The site on this helix-turn-helix domain-containing protein posed a problem of mixed chemistry: a helix bearing acidic, basic and hydrophobic side chains close together, followed by a basic loop. A binder had to cover the nonpolar surface without leaving buried charges unpaired.

Target: MSEETEVLTVEGLAKLLGRTEASIREGIRRGVPWLPKSFKMGNRHCWLKEDVRLFLREYRDGAHRTSKPGRKRHPVPTLRRA

Starting antibody Fv: VH: QVQLQQSGPELVRPGASVKMSCKASGYTFNSGLYHWVKQRPGQALEWIGMISLYTGRATLNQKFRGKATLNVDKSSNTAYMQLSSLTSEDSAVYYCARRDSSVFYWGQGTTLTVSS VL: DIQMTQSPASLSASVGETVTITCRASENVNDKLTWYQQKQGKSPQLLVYNTDNLAEGVPSRFSGSGSGTQFSLKINSLQPEDFGGYFCQHYYYKPLTFGGGTKLEVK

A model of the two together, with the target as the first chain:
Amino acid sequence: MSEETEVLTVEGLAKLLGRTEASIREGIRRGVPWLPKSFKMGNRHCWLKEDVRLFLREYRDGAHRTSKPGRKRHPVPTLRRA
Amino acid sequence: QVQLQQSGPELVRPGASVKMSCKASGYTFNSGLYHWVKQRPGQALEWIGMISLYTGRATLNQKFRGKATLNVDKSSNTAYMQLSSLTSEDSAVYYCARRDSSVFYWGQGTTLTVSS
Amino acid sequence: DIQMTQSPASLSASVGETVTITCRASENVNDKLTWYQQKQGKSPQLLVYNTDNLAEGVPSRFSGSGSGTQFSLKINSLQPEDFGGYFCQHYYYKPLTFGGGTKLEVK
Repeated sequence: MSEETEVLTVEGLAKLLGRTEASIREGIRRGVPWLPKSFKMGNRHCWLKEDVRLFLREYRDGAHRTSKPGRKRHPVPTLRRA
Repeated sequence: QVQLQQSGPELVRPGASVKMSCKASGYTFNSGLYHWVKQRPGQALEWIGMISLYTGRATLNQKFRGKATLNVDKSSNTAYMQLSSLTSEDSAVYYCARRDSSVFYWGQGTTLTVSS
Repeated sequence: DIQMTQSPASLSASVGETVTITCRASENVNDKLTWYQQKQGKSPQLLVYNTDNLAEGVPSRFSGSGSGTQFSLKINSLQPEDFGGYFCQHYYYKPLTFGGGTKLEVK
């Protein structure tokens, strides 16, 4: 039997991480380093549960730390749809 | 128990490239951060960089940009490092290491000798 | 980059003595500091992780201490197998950096 992959909404991810839905939505807006990148189904943010687990293991192991934290604001990404 | 098996010693000419490998065993290989470290005799160890198995993204020490290229092959549970434009300064033992929480697990090292 | 300054670079001691090796980080690394033993021609062997946690199988005569920028490895009552190389490593921010090493030799 293959392992099943679950799709998580903001509510599902909040429950998995022990955070509020508001915390998840703010994390998406801010681009926080502890939150895996979502994909969209319509206007809803979604995650695959297996991907969240893989992300969190590497996060625990230091994937997000590239340089010492500074007071620099990171540039807001500007996407141009051609 | 994680074991990291590195490829064997290399003897190469200046100007050549070399590719060395680091194979993880004892784990299902679907994520992990693999680090590469250089050790020359009488000098401190130097961190070359790391690569994520999950994303394939590498972070290099600025000192090694243009020298080292990191890759990973999920299907073979293997991390790779290529060193280019070799000089005698590249002669060293190269280690791979995989981080698990607060602990690094080290391979046995690959000795590279760059000789005319 | 966070520089790790390790001292002394070499140290002569007799079996039964107590020795201390220090590492200073140029910037705060919190408790993200590890001590390794390295015998000639071998890969690093973990002694202490997260500053003061003794790795499994490491004798209790080894201990780590410190925080922030100042760290020490202490070896009580040296045994013959303790002679060799020692170095620290931080893993707080990239690049990871290492102390220059201490060669512990029998007097």

All structures and outcomes here were computed, and none was tested at the bench. H: and L: mark the heavy and light chains, target residues carry no prefix, and numbering is sequential along each chain.

At the start, CDR-H1 and CDR-H2 surrounded L54 and E58, CDR-H3 met R60 and D61, and the light chain lay along the loop from G62 to P69. Each candidate was compared with its parent, the best design up to that point.

## Candidate 1

H:R99->L + H:D100->P ranked lower. The arginine had hydrogen-bonded to the D61 backbone, and the aspartate had formed a salt bridge with R60. Neither nonpolar replacement could supply those bonds, and the model found no reliable placement for the antibody.

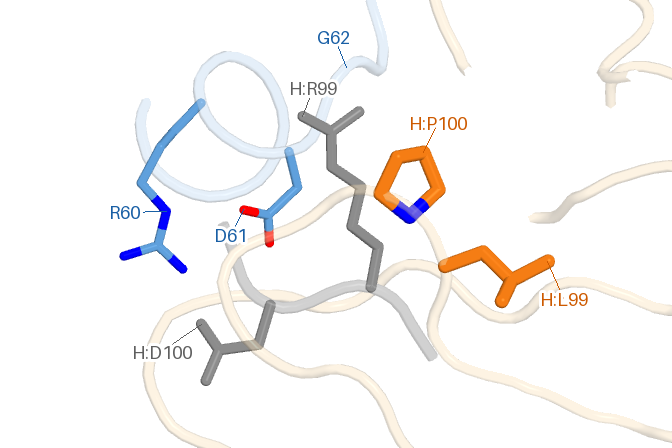
H:R99->L + H:D100->P overlaid on the parent's pose, with old side chains gray, new ones orange and target residues R60, D61 and G62 blue. Dashes in these pictures mark polar contacts in a single prediction; the description keeps to bonds found in a majority of the models.

## Candidate 2

H:L33->M + L:E27->N was a predicted loss. The leucine had rested against E58 and D61 through A63, while the glutamate had paired with K68. Asparagine removed that charge, but with the binding geometry uncertain, neither mutation could be singled out.

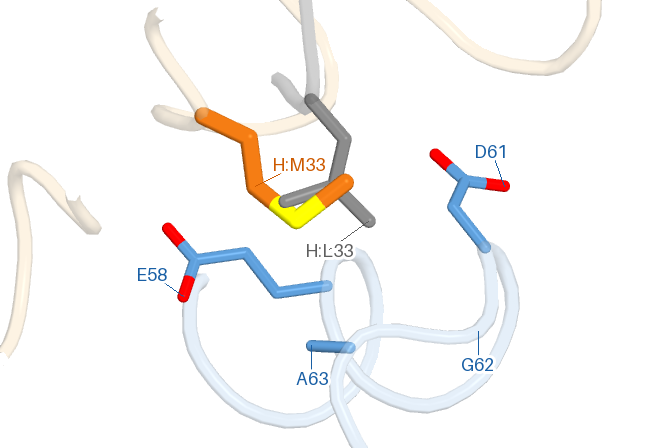
H:L33->M beside E58, D61, G62 and A63.

## Candidate 3

H:N30->T + H:L53->G + H:V103->I underperformed in silico. H:N30 had leaned on L54, H:L53 had grazed E58, and H:V103 had made no consistent contact. Glycine may have loosened CDR-H2, though no dependable complex emerged to show it.

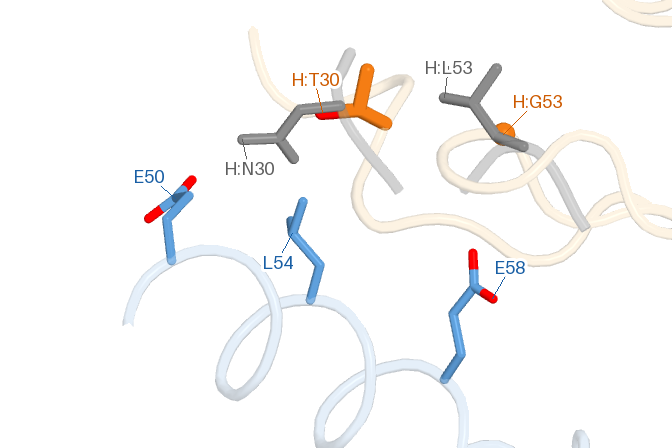
H:N30->T + H:L53->G overlaid on the parent's pose near E50, L54 and E58.

## Candidate 4

H:G32->Y was less likely to bind, by the model. The glycine backbone had hydrogen-bonded to E58, and the mutant could not be placed with confidence. Such a close main-chain approach probably left little room for a ring.

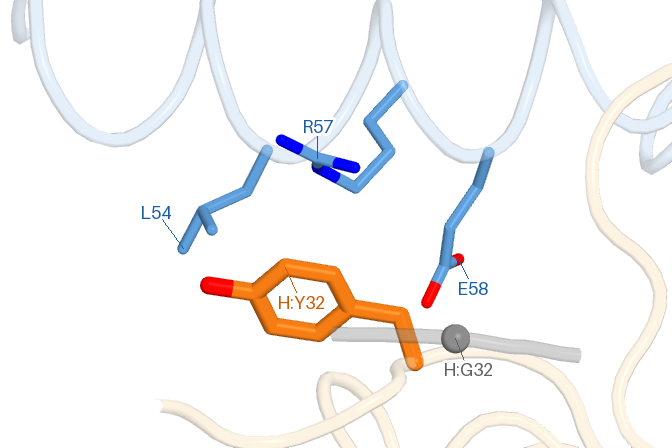
H:G32->Y superposed on the parent's pose near L54, R57 and E58.

## Candidate 5

H:L33->M + H:S52->I ranked below the parent. Both positions had contacted E58, the serine through a hydrogen bond. Branched isoleucine may have crowded the carboxylate, but the new pose was too uncertain to tell.

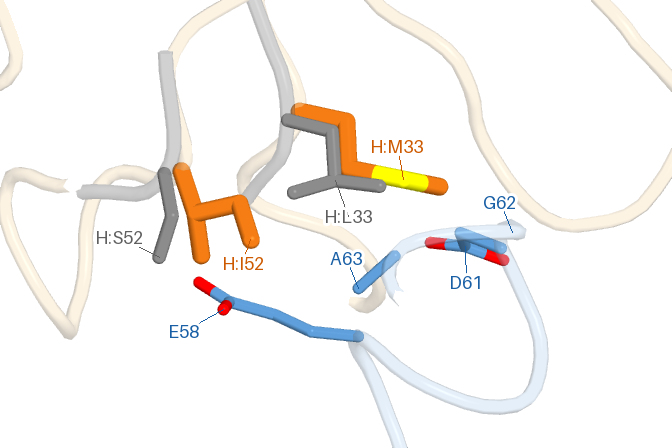
H:L33->M + H:S52->I laid onto the parent's pose beside E58, D61 and A63.

## Candidate 6

H:Y54->F + H:S101->N outperformed the parent in silico and replaced it. Phenylalanine kept the contacts with D51 and L54 and the backbone bond to E58, and added F55, a hydrophobic neighbour plausibly better suited to a ring without a hydroxyl. Asparagine preserved the backbone bond to D61 while reaching R60. Either could have supplied the gain.

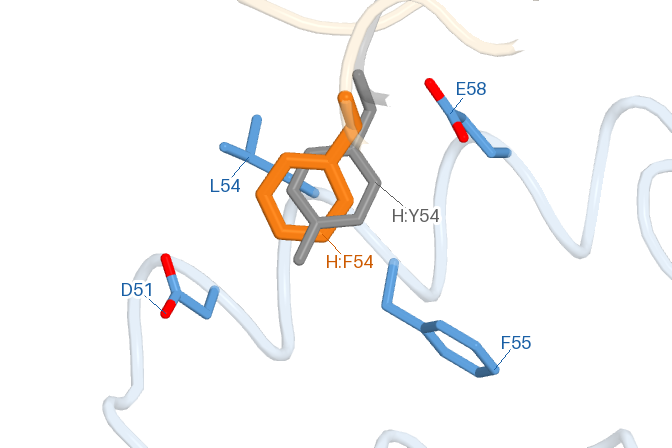
H:Y54->F among D51, L54, F55 and E58.

## Candidate 7

H:F54->S + H:R99->V brought a predicted loss. Serine removed the ring covering L54 and F55, and valine could not reproduce arginine's bond to the D61 backbone. With both ends of the helical site affected, no convincing pose remained.

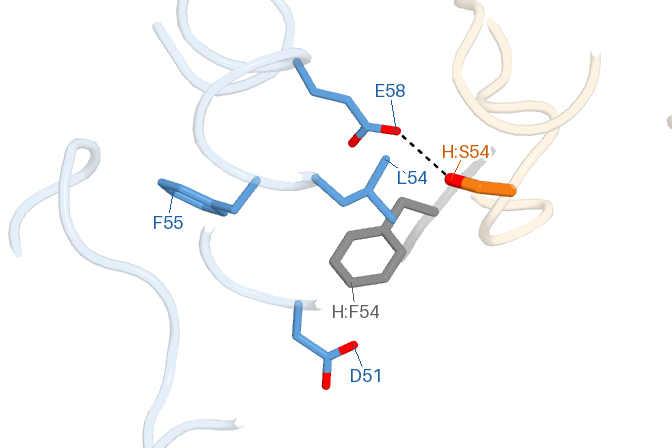
H:F54->S facing D51, L54, F55 and E58.

## Candidate 8

H:S52->A ranked higher and was carried forward. Alanine gave up serine's hydrogen bond to E58 and only brushed E58 and A63. However, the backbones of H:L53 and H:T55 now bonded to E58, and H:M50 settled against A63. The smaller side chain apparently let the loop close around the carboxylate, for which main-chain amides are good partners. This came despite the light chain losing some packing on R65 and K68 and a backbone bond to T66.

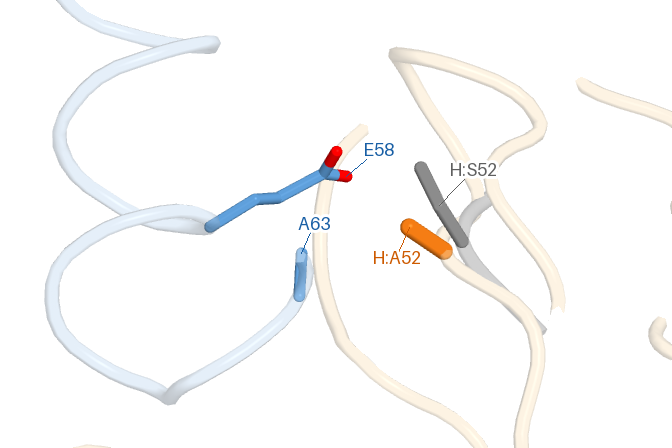
H:S52->A next to E58 and A63.

## Candidate 9

H:F54->G + H:N101->T ranked far lower. Phenylalanine had covered D51, L54 and F55, and asparagine had lain against R60. The model could not settle on a complex; stripping the hydrophobic patch of its cover was a likely cause, though not an isolated one.

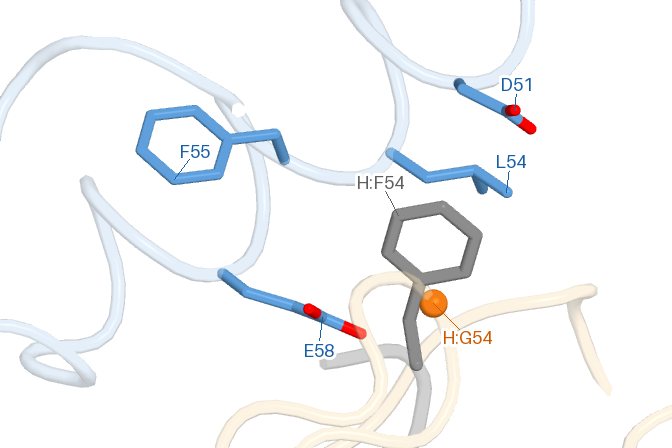
H:F54->G opposite D51, L54, F55 and E58.

## Candidate 10

H:R99->K underperformed in silico. Lysine retained the charge, the packing on D61 and the bond to its backbone. Elsewhere H:R57 lost touch with target H64, but the local contacts did not explain the result.

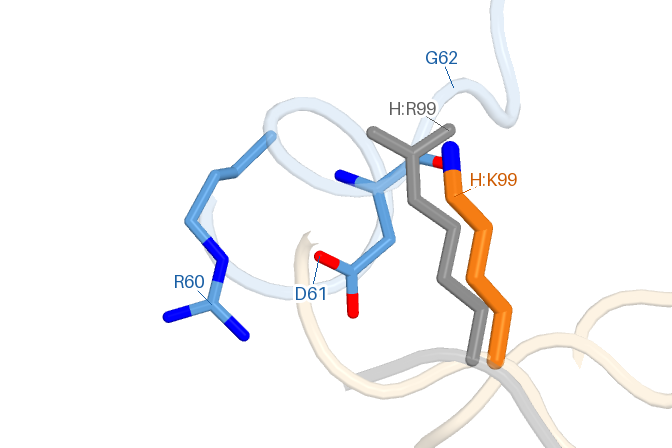
H:R99->K alongside R60, D61 and G62.

## Candidate 11

H:G32->P + H:D100->R + L:Y92->F produced a large predicted loss. Proline lacked the amide hydrogen to donate to E58. Arginine put a positive charge where aspartate by now bridged both R57 and R60, and L:Y92 had contacted R65 and P69. Several causes were plausible, with no trustworthy pose to separate them.

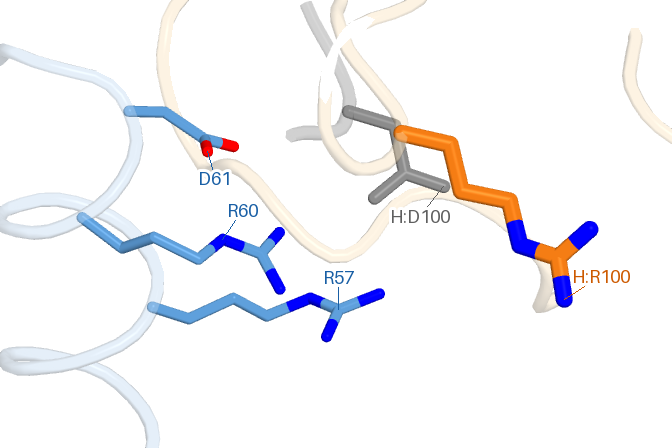
H:D100->R overlaid on the parent's pose near R57, R60 and D61.

## Candidate 12

H:D100->Y was far less likely to bind, by the model. Both salt bridges, to R57 and R60, disappeared, and tyrosine merely skimmed R60 and D61. A new hydrogen bond from H:N101 to R60 did not compensate. This single mutation suggested that pairing with the arginines outweighed any repulsion between the aspartate and nearby D61.

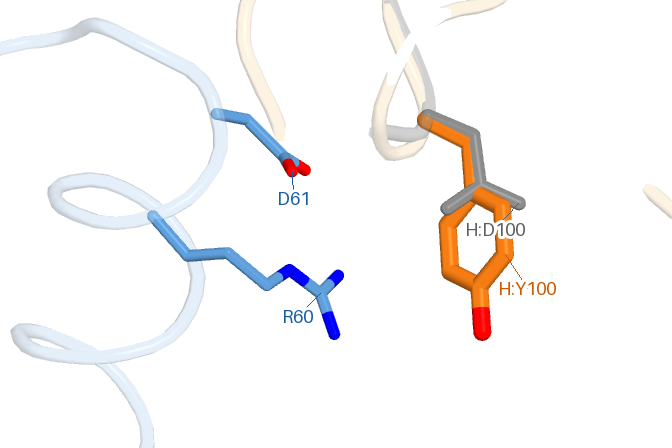
H:D100->Y near R60 and D61, with the parent laid onto the new pose.

## Candidate 13

H:S31->P + H:N101->D + L:Y92->F fell far below the parent in rank. Proline added contact with R57, and aspartate kept asparagine's contacts but brought another negative charge near D61. Phenylalanine lost tyrosine's backbone bond to R65 and its packing on P69. The antibody shifted, drawing H:L33 and H:M50 off A63. Charge repulsion may have contributed.

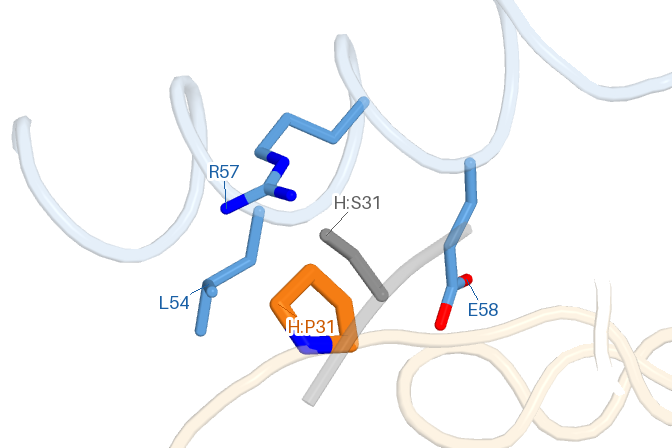
H:S31->P beside L54, R57 and E58.

## Candidate 14

H:L53->R + H:D100->H + H:V103->I underperformed heavily in silico. H:R53 kept the backbone bond to E58, and H:I103 stayed off the target. Histidine lost both salt bridges, and H:N101 slipped off R60. Given candidate 12, the missing carboxylate was the likeliest explanation.

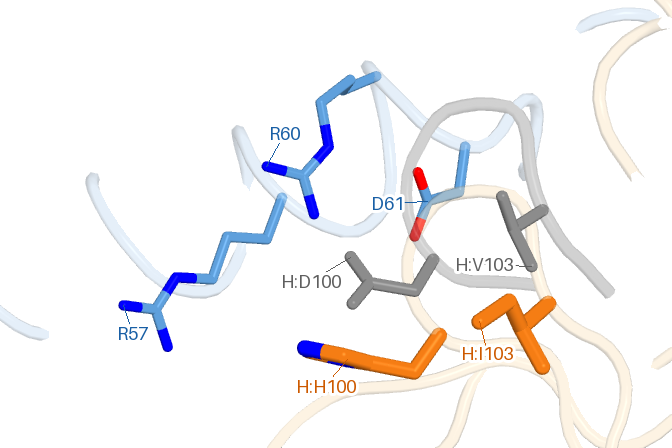
H:D100->H + H:V103->I with R57, R60 and D61.

## Candidate 15

H:G32->H + H:L33->M ranked lower. Histidine lost glycine's backbone bond to E58, and methionine kept leucine's contacts except G62. A new salt bridge between H:R99 and D61 did not rescue the design. Bulk in place of H:G32 again seemed unwelcome, although methionine had also appeared only in losing combinations.

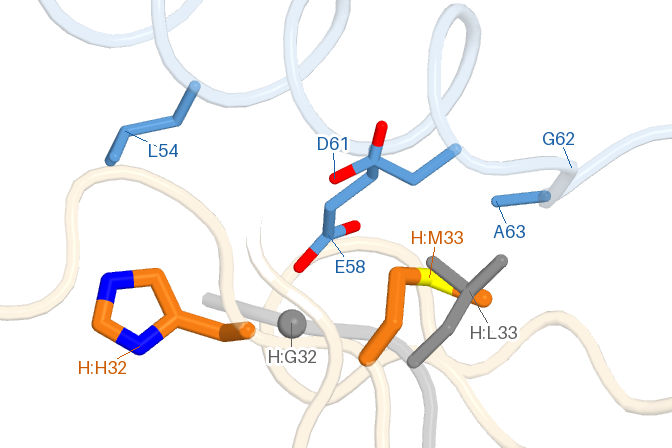
H:G32->H + H:L33->M near L54, E58, D61 and G62.

## Candidate 16

With H:L53->D + H:F54->Y, the predicted loss was large. Both backbones had bonded to E58, and the mutant had no well-defined pose. Since tyrosine had been accommodated in the starting design, suspicion fell more on the aspartate, an acid placed in the loop that cradled an acid.

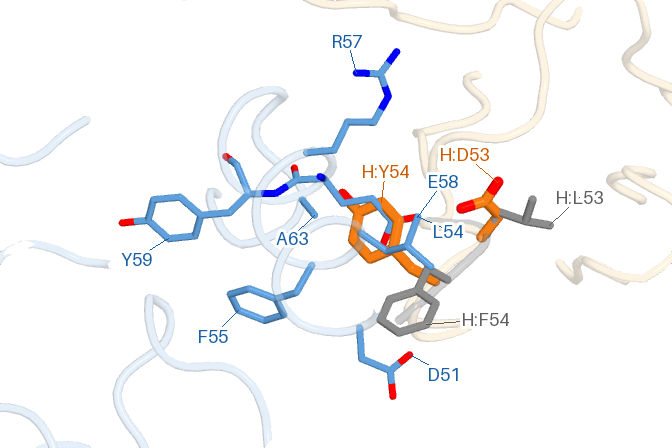
H:L53->D + H:F54->Y superposed on the parent's pose near D51, L54, F55 and E58.

## Candidate 17

H:F29->Y + H:R99->Q + L:Y93->R gave a predicted gain and became the parent. H:Y29 kept the packing on R57, added a hydrogen bond to it and reached L54. Glutamine still lay against D61 but lost the bond to its backbone. L:R93 gave up tyrosine's contacts with S67 through P69, and the salt bridge from L:E27 to K68 also went, while H:R57 gained F55 and a bond to the P33 backbone. The heavy chain's additions seemed to outweigh the light chain's retreat, though no single mutation could be credited.

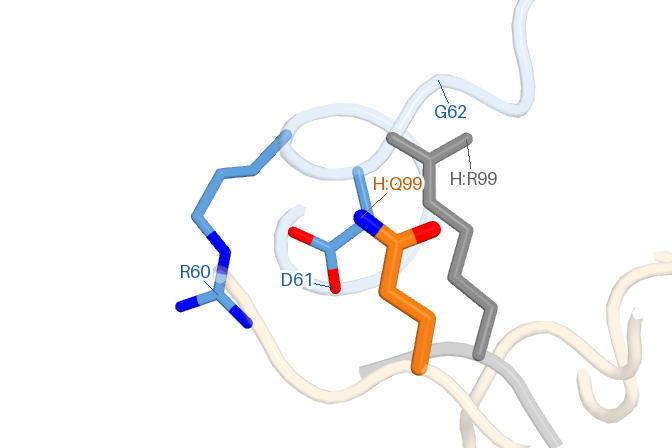
H:R99->Q beside R60, D61 and G62.

## Candidate 18

H:A52->Y + H:R57->H was much less likely to bind, by the model. Alanine had sat directly against E58, and the arginine had spanned P33, F55, A63 and R65. No credible complex was predicted. Tyrosine probably overfilled the space beside E58, and histidine may have been too short to replace arginine's bonds to the target backbone.

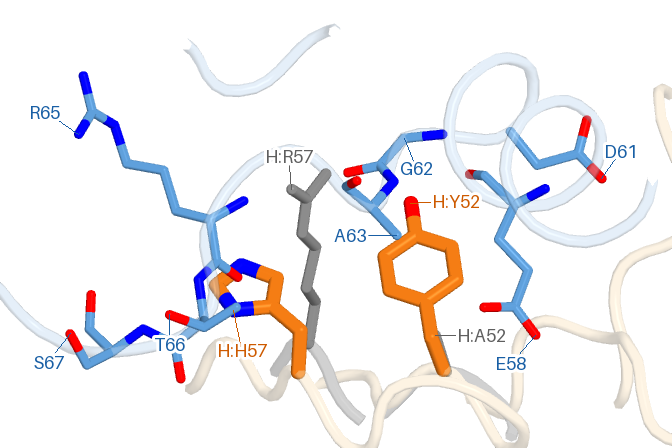
H:A52->Y + H:R57->H laid onto the parent's pose near E58, A63 and R65.

## What the target favored

Candidate 17 was the best design, ranking far above the start with a confidently predicted interface. It carried H:F29->Y + H:S52->A + H:Y54->F + H:R99->Q + H:S101->N + L:Y93->R.

Final sequence: VH: QVQLQQSGPELVRPGASVKMSCKASGYTYNSGLYHWVKQRPGQALEWIGMIALFTGRATLNQKFRGKATLNVDKSSNTAYMQLSSLTSEDSAVYYCARQDNSVFYWGQGTTLTVSS VL: DIQMTQSPASLSASVGETVTITCRASENVNDKLTWYQQKQGKSPQLLVYNTDNLAEGVPSRFSGSGSGTQFSLKINSLQPEDFGGYFCQHYYRKPLTFGGGTKLEVK

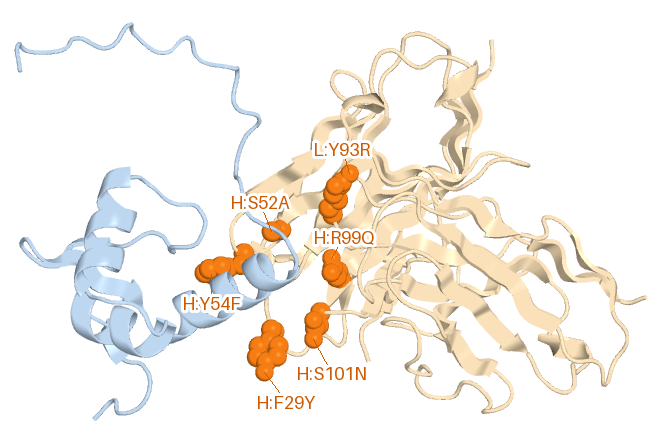
The final complex, with the target pale blue, the binder pale orange and side chains differing from the start as orange spheres.

The predictions favored a heavy chain that surrounded E58 with backbone hydrogen bonds from H:G32, H:L53, H:F54 and H:T55, with glycine at H:32 and alanine at H:52 apparently leaving the necessary room. They also favored phenylalanine at H:54 over L54 and F55, and aspartate at H:100 to pair with R57 and R60. H:Y29, H:R57 and H:N101 extended this core with both packing and hydrogen bonds.

The changes to avoid, by the model, were bulk at H:32 and loss of the H:100 carboxylate. On the weaker evidence of combined mutations, so were bulk at H:52, loss of the H:54 ring and extra acids beside E58 or D61. A positive charge at H:99 and most light-chain contacts with the basic loop appeared dispensable.